Engineer: A leucine on a loop sits at the centre of this site, on a polymerase beta nucleotidyltransferase domain-containing protein from Saganbacteria. The target sequence is: MVNPASEKILSDVKVIVLRVILNYLPQKNVFIFLFGSQVSKEEFSASDIDVGLLCDDKVDNSILVKIKDEIAEKVRTLRHIDLIDFNTVNDKLFLESALRRIIIWHETPKSKIYLDNLKKRLGV

The starting design, a helical minibinder of 63 residues, is: STEEEKEYEQDLKELGQEFLDQLAELGGNSRRVRKLIRQYPRALRRALRRYRRRRRARLRRQQ

In silico complex, binder last:
């Protein structure tokens, strides 16, 4: 079952998220992906939108806060946008669950390597 | 009306439609409905802040 309004909301969020992140990190190879309830579970449109970010290293926290704030101000949806820097996550069970199924929103040849390396560390 | 007023009206229209669409989809799931009802006024406040920010920027440029 496809909900056209939900697809438009997610598409609009993707545009905003990519624009904001790439504006703050213009010289970085970034990997940006959708995970969590929008990908791995029941197809209902009310769920939060969980977005993962991977760079070569942790994003400086002051920059990450600015990114999160700007996304929250610009999105035009009732849903919460949860942006997580996967270089800051130490919980192996969370990482395994989140990375089991993702939808890629943005990648470069180099940033795809960052994902592959993270998966190797988890033994998958 | 001004450009920021038109954008605000559209913002409210789209948020209202999203609210109704999600209500219809949730089908009586009371926990998810309560979450939606809590989120709606927060989204309306964000829309109002966007409008006020654009209005202030326009007025500043006209001075």
């Amino acid at each position: 079952m496809v909900n056209p309004a939900s697809e438009k909301i997610l598409s609009d969020v993707k545009v905003i998220v990519l624009r904001v992140i790439l504006n703050y990190l213009p010289q970085k190879n970034v990997f940006i992906f959708l995970f969590g309830s929008q990908v791995s579970k029941e197809e209902f449109s009310a769920s939060d939108i969980d977005v993962g970010l991977l760079c070569d290293d942790k994003v400086d926290n002051s920059i990450l806060v600015k990114i999160k704030d700007e996304i929250a101000e610009k999105v035009r949806t009732l849903r919460h946008i949860d942006l997580i820097d996967f270089n800051t996550v130490n919980d192996k069970l969370f990482l395994e669950s989140a990375l089991r199924r993702i939808i890629i929103w943005h990648e470069t040849p180099k940033s795809k390597i960052y994902l592959d390396n993270l998966k190797k560390r988890l033994g998958v | 009306s001004t450009e920021e007023e038109k954008e605000y009206e559209q913002d409210l229209k789209e948020l209202g439609q999203e609210f109704l669409d999600q209500l219809a989809e949730l089908g009586g799931n009371s926990r998810r409905v309560r979450k939606l009802i809590r989120q709606y006024p927060r989204a309306l406040r964000r829309a109002l802040r966007r409008y006020r920010r654009r209005r202030r920027a326009r007025l500043r440029r006209q001075q």

Each step mutates the template, meaning the best binder so far. How do the two proteins meet?

Analyst: Both binder helices touch that leucine, target Leu78, with further contacts around target Arg76 and Ser45. However plausible, all these structures and binding effects are computed predictions, not measurements.

Engineer: How does Arg54 to Gln, in helix 2, affect the bound state?

Analyst: The predicted bound state is about as stable, so the template stays. Gln removes a positive charge near target Arg76 but makes no steady contact, and binder Arg50 loses its hydrogen bond to the target's Val75 backbone. The effects may cancel.

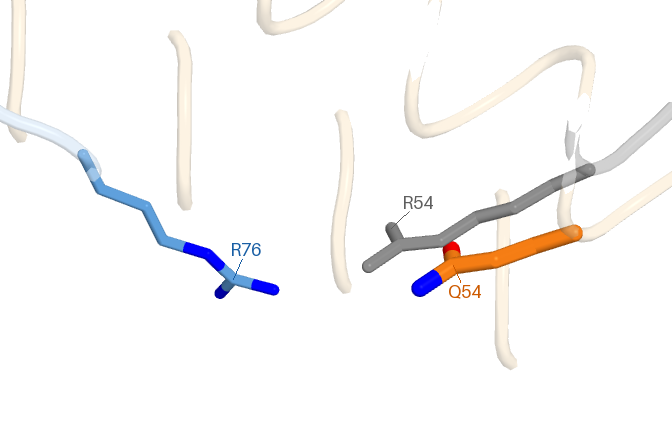
Arg54 to Gln beside target Arg76, with the old side chain gray, the new one orange and target residues blue. Each close-up shows one of several predicted models, with close polar atoms joined by dashes; the text goes by what most predictions agree on, which may be fewer bonds.

Engineer: Is Gln39 to Asn, in helix 2, harmful or helpful?

Analyst: Neither, the predictions suggest. Gln only grazes the target around Leu78, while the shorter Asn hydrogen-bonds to that residue's backbone. The bond brings no evident advantage, and Gln stays.

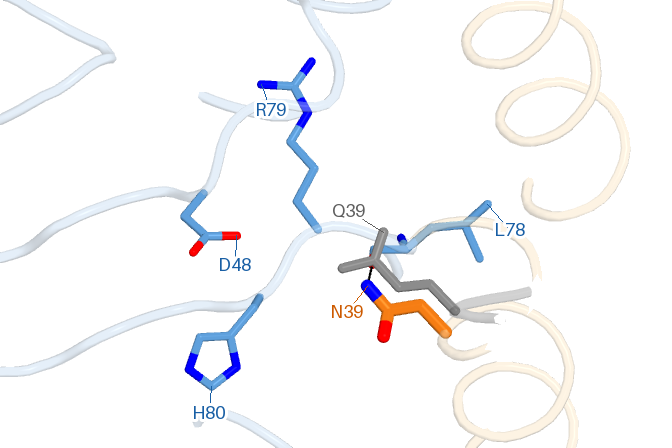
Gln39 to Asn, with target Asp48, Leu78, Arg79 and His80.

Engineer: Does Leu15 to Ala, in helix 1, lose or gain affinity relative to the template?

Analyst: It loses predicted affinity and is dropped. Leu packs against target Thr77 and Leu78. The variant has no reliable pose, but a methyl group is probably too small to fill that space.

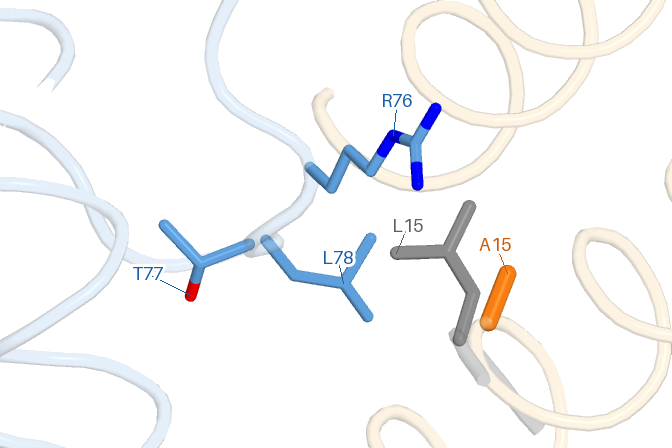
Leu15 to Ala, with target Arg76, Thr77 and Leu78.

Engineer: What does Glu18 to Val, in helix 1, do to the bound state?

Analyst: The modelled bound state is greatly destabilised. Glu lies against target Ile9 and hydrogen-bonds to target Thr77 and the Leu78 backbone. Val's side chain cannot make those bonds, which may be why no convincing pose emerges.

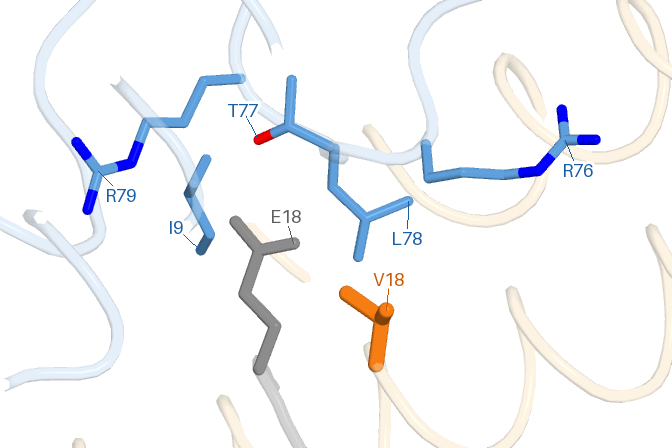
Glu18 to Val, with target Ile9, Thr77 and Leu78.

Engineer: Is pairing Leu36 to Val with Gln39 to Trp, both in helix 2, harmful or helpful?

Analyst: Very harmful, by prediction. Both original residues brush target Leu78, and the variant cannot be placed reliably. The bulky Trp may crowd the loop, but this step cannot separate the mutations.

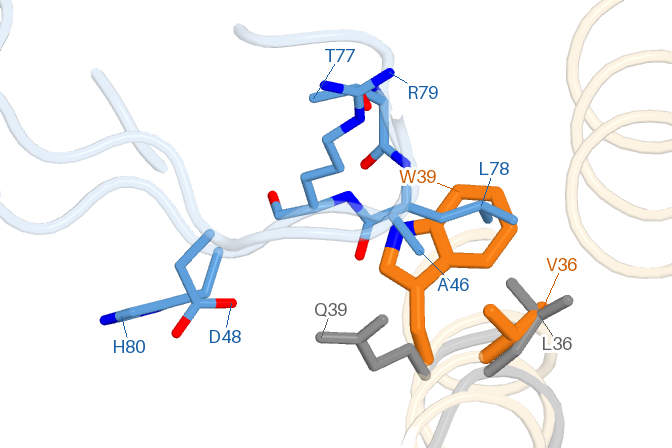
Leu36 to Val and Gln39 to Trp, laid onto the earlier pose near target Ala46, Asp48 and Leu78.

Engineer: Does Leu36 to Asp with Arg54 to Phe lose or gain affinity?

Analyst: It is predicted to lose a great deal, and its pose is uncertain. Asp puts a charge near the hydrophobic target Leu78, while Phe removes one near target Arg76. Burying Asp could be costly, though either mutation may be responsible.

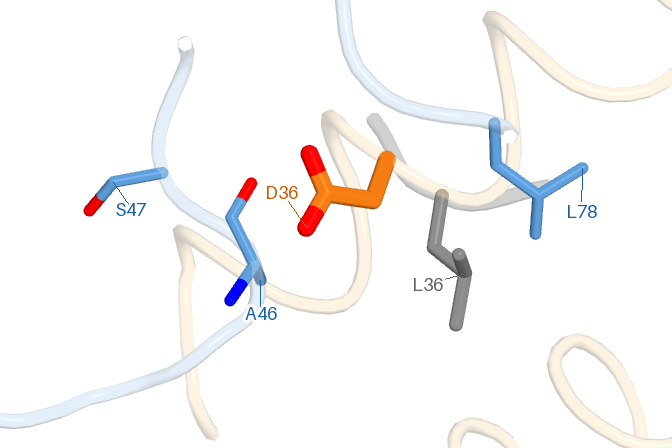
Leu36 to Asp, laid onto the earlier pose near target Ala46, Ser47 and Leu78.

Engineer: How would you characterise the impact of Arg46 to Ala, in the binder's helix 2?

Analyst: The predicted bound state is stabilised, and this becomes the template. Arg's hydrogen bond to the target's Thr77 backbone goes, and Ala only skims target Ala72 and Glu73. However, target Arg76 gains a salt bridge with binder Glu14 and is no longer close to binder Arg54. A more favourable charge environment may outweigh the lost bond.

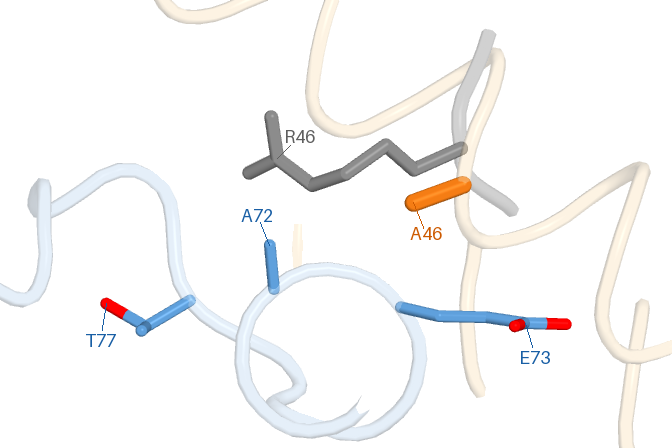
Arg46 to Ala, with target Ala72, Glu73 and Thr77.

Engineer: Is Gln39 to Trp harmful or helpful on its own?

Analyst: Very harmful in the predictions, so it is dropped. In this template Gln rests against target Leu78, whereas Trp yields no dependable pose. Since Asn is tolerated, size is the likely problem.

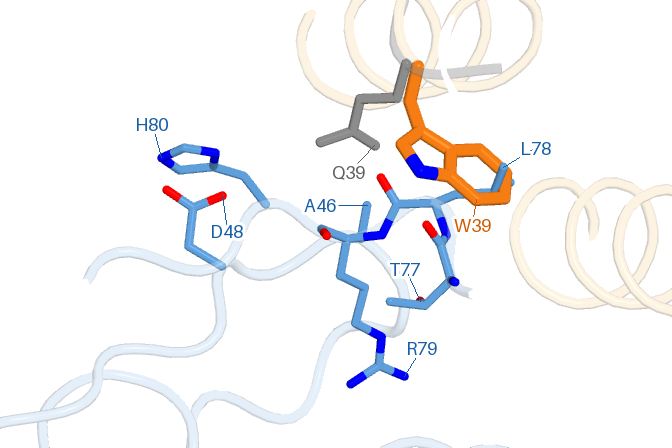
Gln39 to Trp, laid onto the earlier pose near target Asp48, Leu78 and His80.

Engineer: Does Glu18 to Phe lose or gain affinity?

Analyst: Predicted affinity falls sharply, with no trustworthy pose. Phe offers ample packing surface but, like Val, cannot replace the hydrogen bonds to target Thr77 and Leu78.

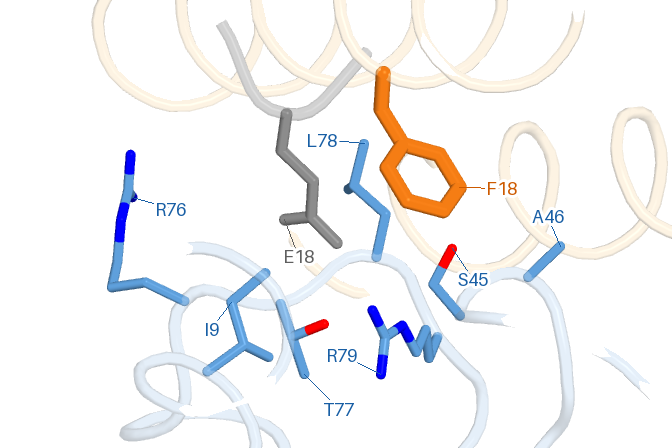
Glu18 to Phe, with target Ile9, Thr77, Leu78 and Arg79.

Engineer: How does Glu25 to Asp, in helix 1, affect the bound state?

Analyst: Its computed stability is essentially unaltered, so Glu stays. Glu touches and hydrogen-bonds to target Ser45, and Asp bonds to both that serine's side chain and its backbone. Either acid seems to serve.

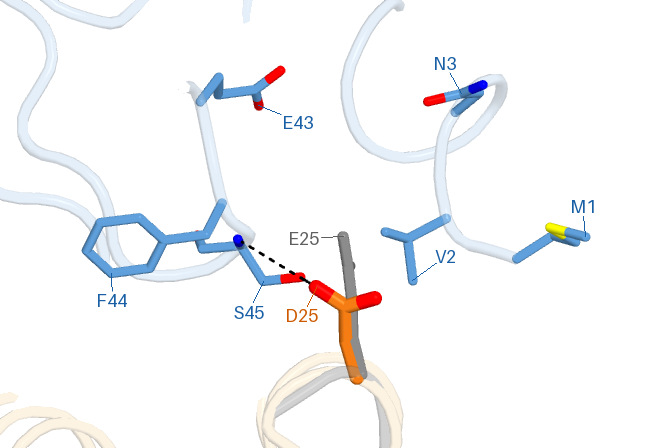
Glu25 to Asp, with target Val2, Phe44 and Ser45.

Engineer: Is Glu18 to Gln harmful or helpful?

Analyst: Severely harmful, by prediction, and the pose is unresolved. Gln keeps Glu's shape but loses the charge and swaps an acceptor oxygen for a donor group. Together with Val and Phe, this suggests the target's Thr77 and Leu78 need the carboxylate itself.

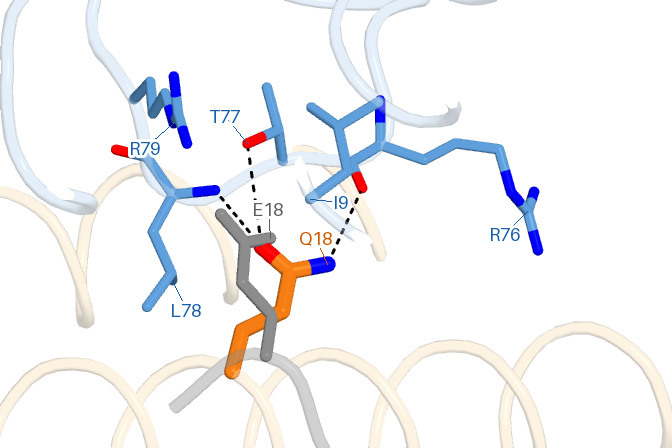
Glu18 to Gln, with target Ile9, Thr77 and Leu78.

Engineer: Does Gln22 to His, in helix 1, lose or gain affinity?

Analyst: It loses predicted affinity. His still packs against target Ser45 and Ala46 and hydrogen-bonds to the serine, but Gln's bonds to their backbone disappear. The rigid ring may fit this loop less comfortably.

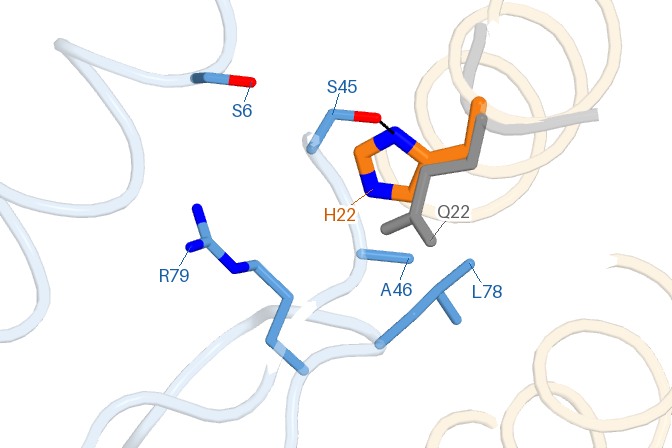
Gln22 to His, with target Ser45, Ala46 and Leu78.

Engineer: What is the impact of Phe19 to Tyr, in helix 1, on the bound state?

Analyst: The modelled stability hardly changes, and Phe stays. Either ring packs against target Leu78, so the hydroxyl seems tolerated, although binder Gln22 loses its packing against target Ser45.

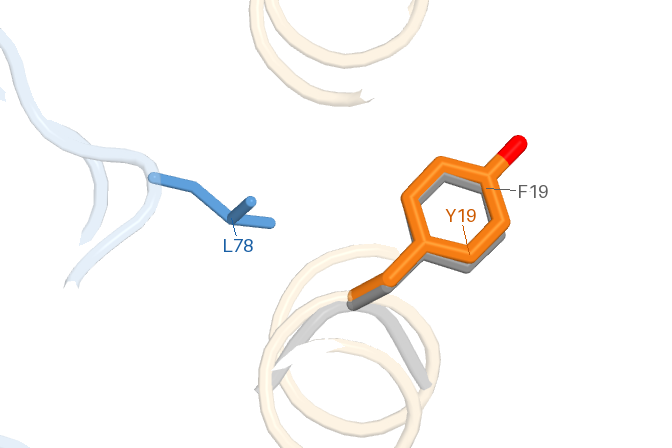
Phe19 to Tyr, with target Leu78.

Engineer: Is Asp11 to Phe with Glu25 to Leu, both in helix 1, harmful or helpful?

Analyst: Very harmful, the predictions say, with no credible pose. Hydrophobic side chains can reproduce neither Asp11's salt bridge with target Arg76 nor Glu25's hydrogen bond to target Ser45. Which loss matters more remains open.

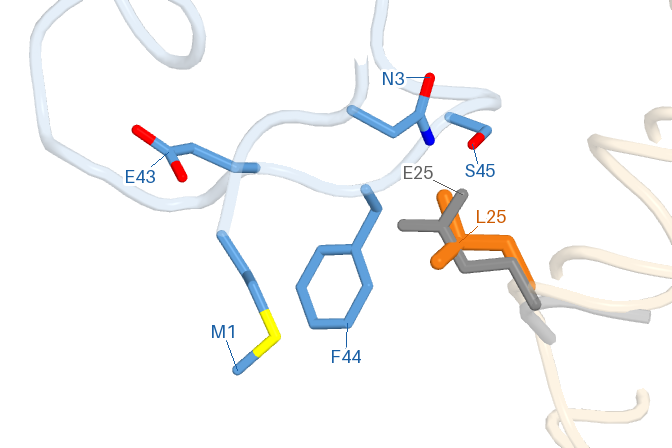
Glu25 to Leu, laid onto the earlier pose near target Phe44 and Ser45.

Engineer: Does Gln22 to Ala lose or gain affinity?

Analyst: It gains predicted affinity and becomes the template. Ala gives up the backbone bonds to target Ser45 and Ala46 and scarcely reaches the serine. Meanwhile binder Leu26 meets target Phe44, and binder Leu15 meets target Leu78. A small residue may let the helix settle better, though that Leu15 contact also appears with His22 and cannot alone explain the gain.

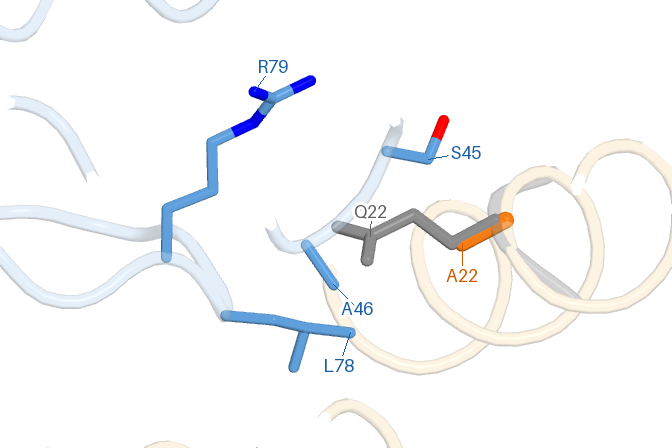
Gln22 to Ala, with target Ser45, Ala46 and Leu78.

Engineer: What does Leu15 to Ile do to the bound state?

Analyst: The predicted bound state is strongly destabilised, so the template stays. Leu packs against target Thr77 and Leu78, whereas Ile hardly reaches Leu78. Branching nearer the backbone seems to suit this pose poorly, despite new packing between binder Glu25 and target Phe44.

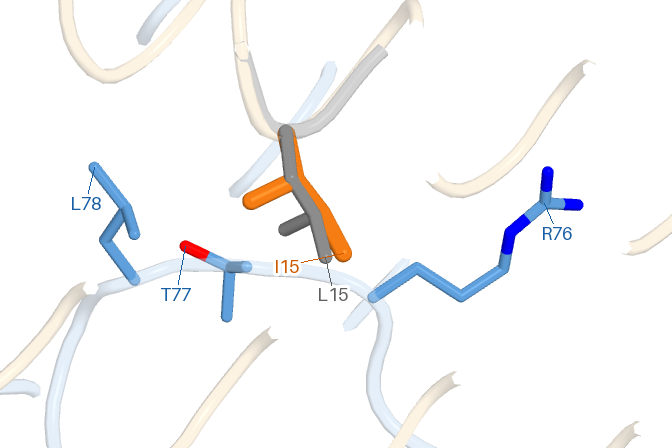
Leu15 to Ile, with target Arg76, Thr77 and Leu78.

Engineer: Is Leu15 to Ile harmful or helpful together with Arg50 to Phe, in helix 2?

Analyst: Helpful, by prediction, and both enter the template. Arg50 hydrogen-bonds to the backbone of target Glu73 and Val75 but holds a like charge near target Arg76. Phe instead packs against that arginine, the pose shifts, and Ile15 now meets target Arg76 and Leu78. Binder Glu7 gains salt bridges with target Lys8 and Arg76. In exchange, binder Glu18 and Phe19 stop packing against target Leu78, and binder Lys35 loses its bridge to target Asp48. Since Ile alone fares badly, Phe50 makes the difference, perhaps by favouring a pose that Ile fits. Its effect alongside Leu15 is unknown.

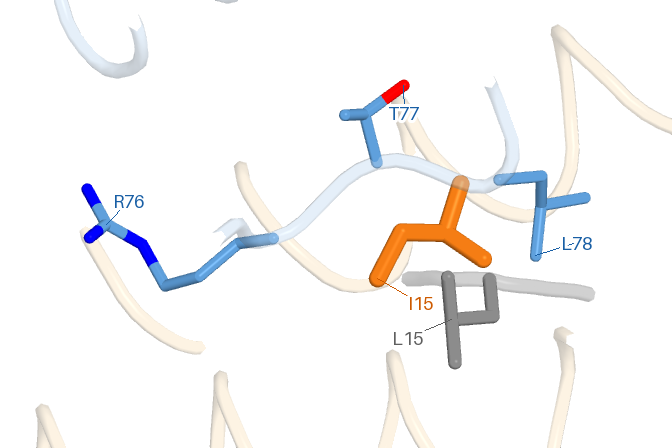
Leu15 to Ile in the double mutant, with target Arg76, Thr77 and Leu78.

Engineer: Does Leu26 to His, in helix 1, lose or gain affinity?

Analyst: Expected affinity drops steeply, and no reliable pose remains. Leu only grazes target Ser45 in this template, so the contacts do not explain the loss. It might support the binder's own fold.

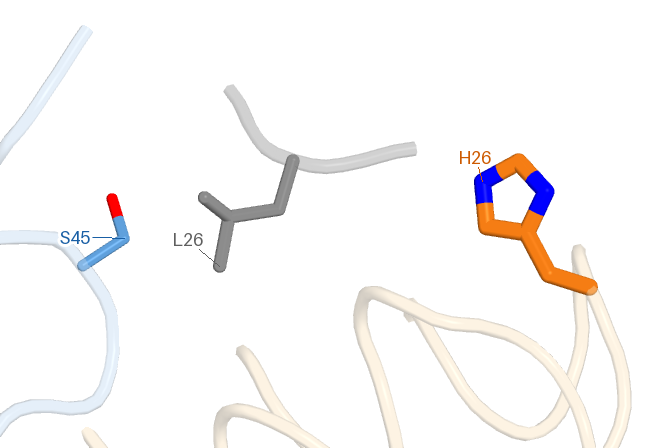
Leu26 to His, laid onto the earlier pose near target Ser45.

Engineer: How does Glu7 to Ile, in helix 1, affect the bound state?

Analyst: The modelled bound state is destabilised, so Glu stays. Ile makes no steady contact and forfeits the salt bridges with target Lys8 and Arg76. That apparently outweighs both relief from repulsion by target Asp12 and the renewed packing of binder Glu18 and Phe19 against target Leu78.

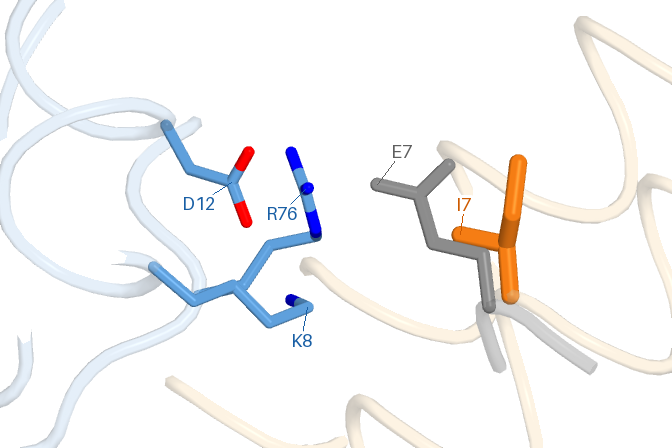
Glu7 to Ile, with target Lys8, Asp12 and Arg76.

Engineer: Which design is best overall?

Analyst: The one carrying Leu15 to Ile, Gln22 to Ala, Arg46 to Ala and Arg50 to Phe. It is predicted to be far better than the start, with a confidently modelled interface. Its sequence is: STEEEKEYEQDLKEIGQEFLDALAELGGNSRRVRKLIRQYPRALRAALRFYRRRRRARLRRQQ

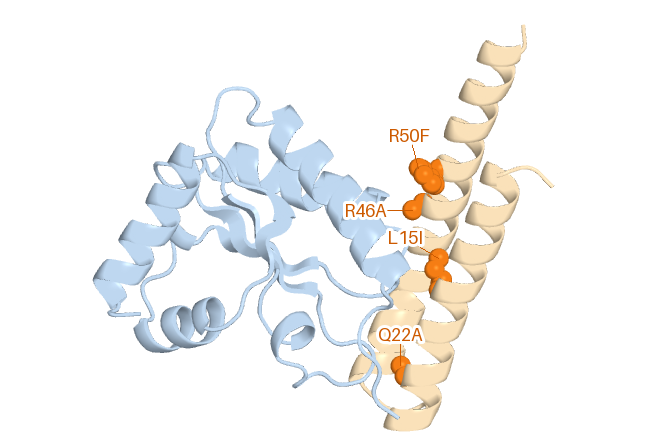
The final complex, with the target pale blue, the binder pale orange and side chains that differ from the start as orange spheres.

Engineer: What does this target want from a binder?

Analyst: Most clearly, the predictions favour Glu at binder position 18, hydrogen-bonding to target Thr77 and the Leu78 backbone and, in the final pose, pairing with target Arg79. Target Leu78 is enclosed by binder Ile15, Leu36, Gln39 and Tyr40. Position 15 needs a sizeable hydrophobic residue matched to the pose: Leu with Arg50, or Ile with Phe50.

Around target Arg76 and Lys8, they favour acids at binder positions 7 and 11, with Ala at 46 and Phe at 50 replacing arginines. Near target Ser45, they favour a small residue at binder position 22 and Leu at 26, and accept either acid at 25.

They argue against Val, Phe or even Gln at binder position 18, Ala at 15, Trp at 39, His at 22 or 26, and Ile at 7. Replacing Leu36, or making 11 and 25 hydrophobic, also looks risky, though that evidence comes only from paired mutations.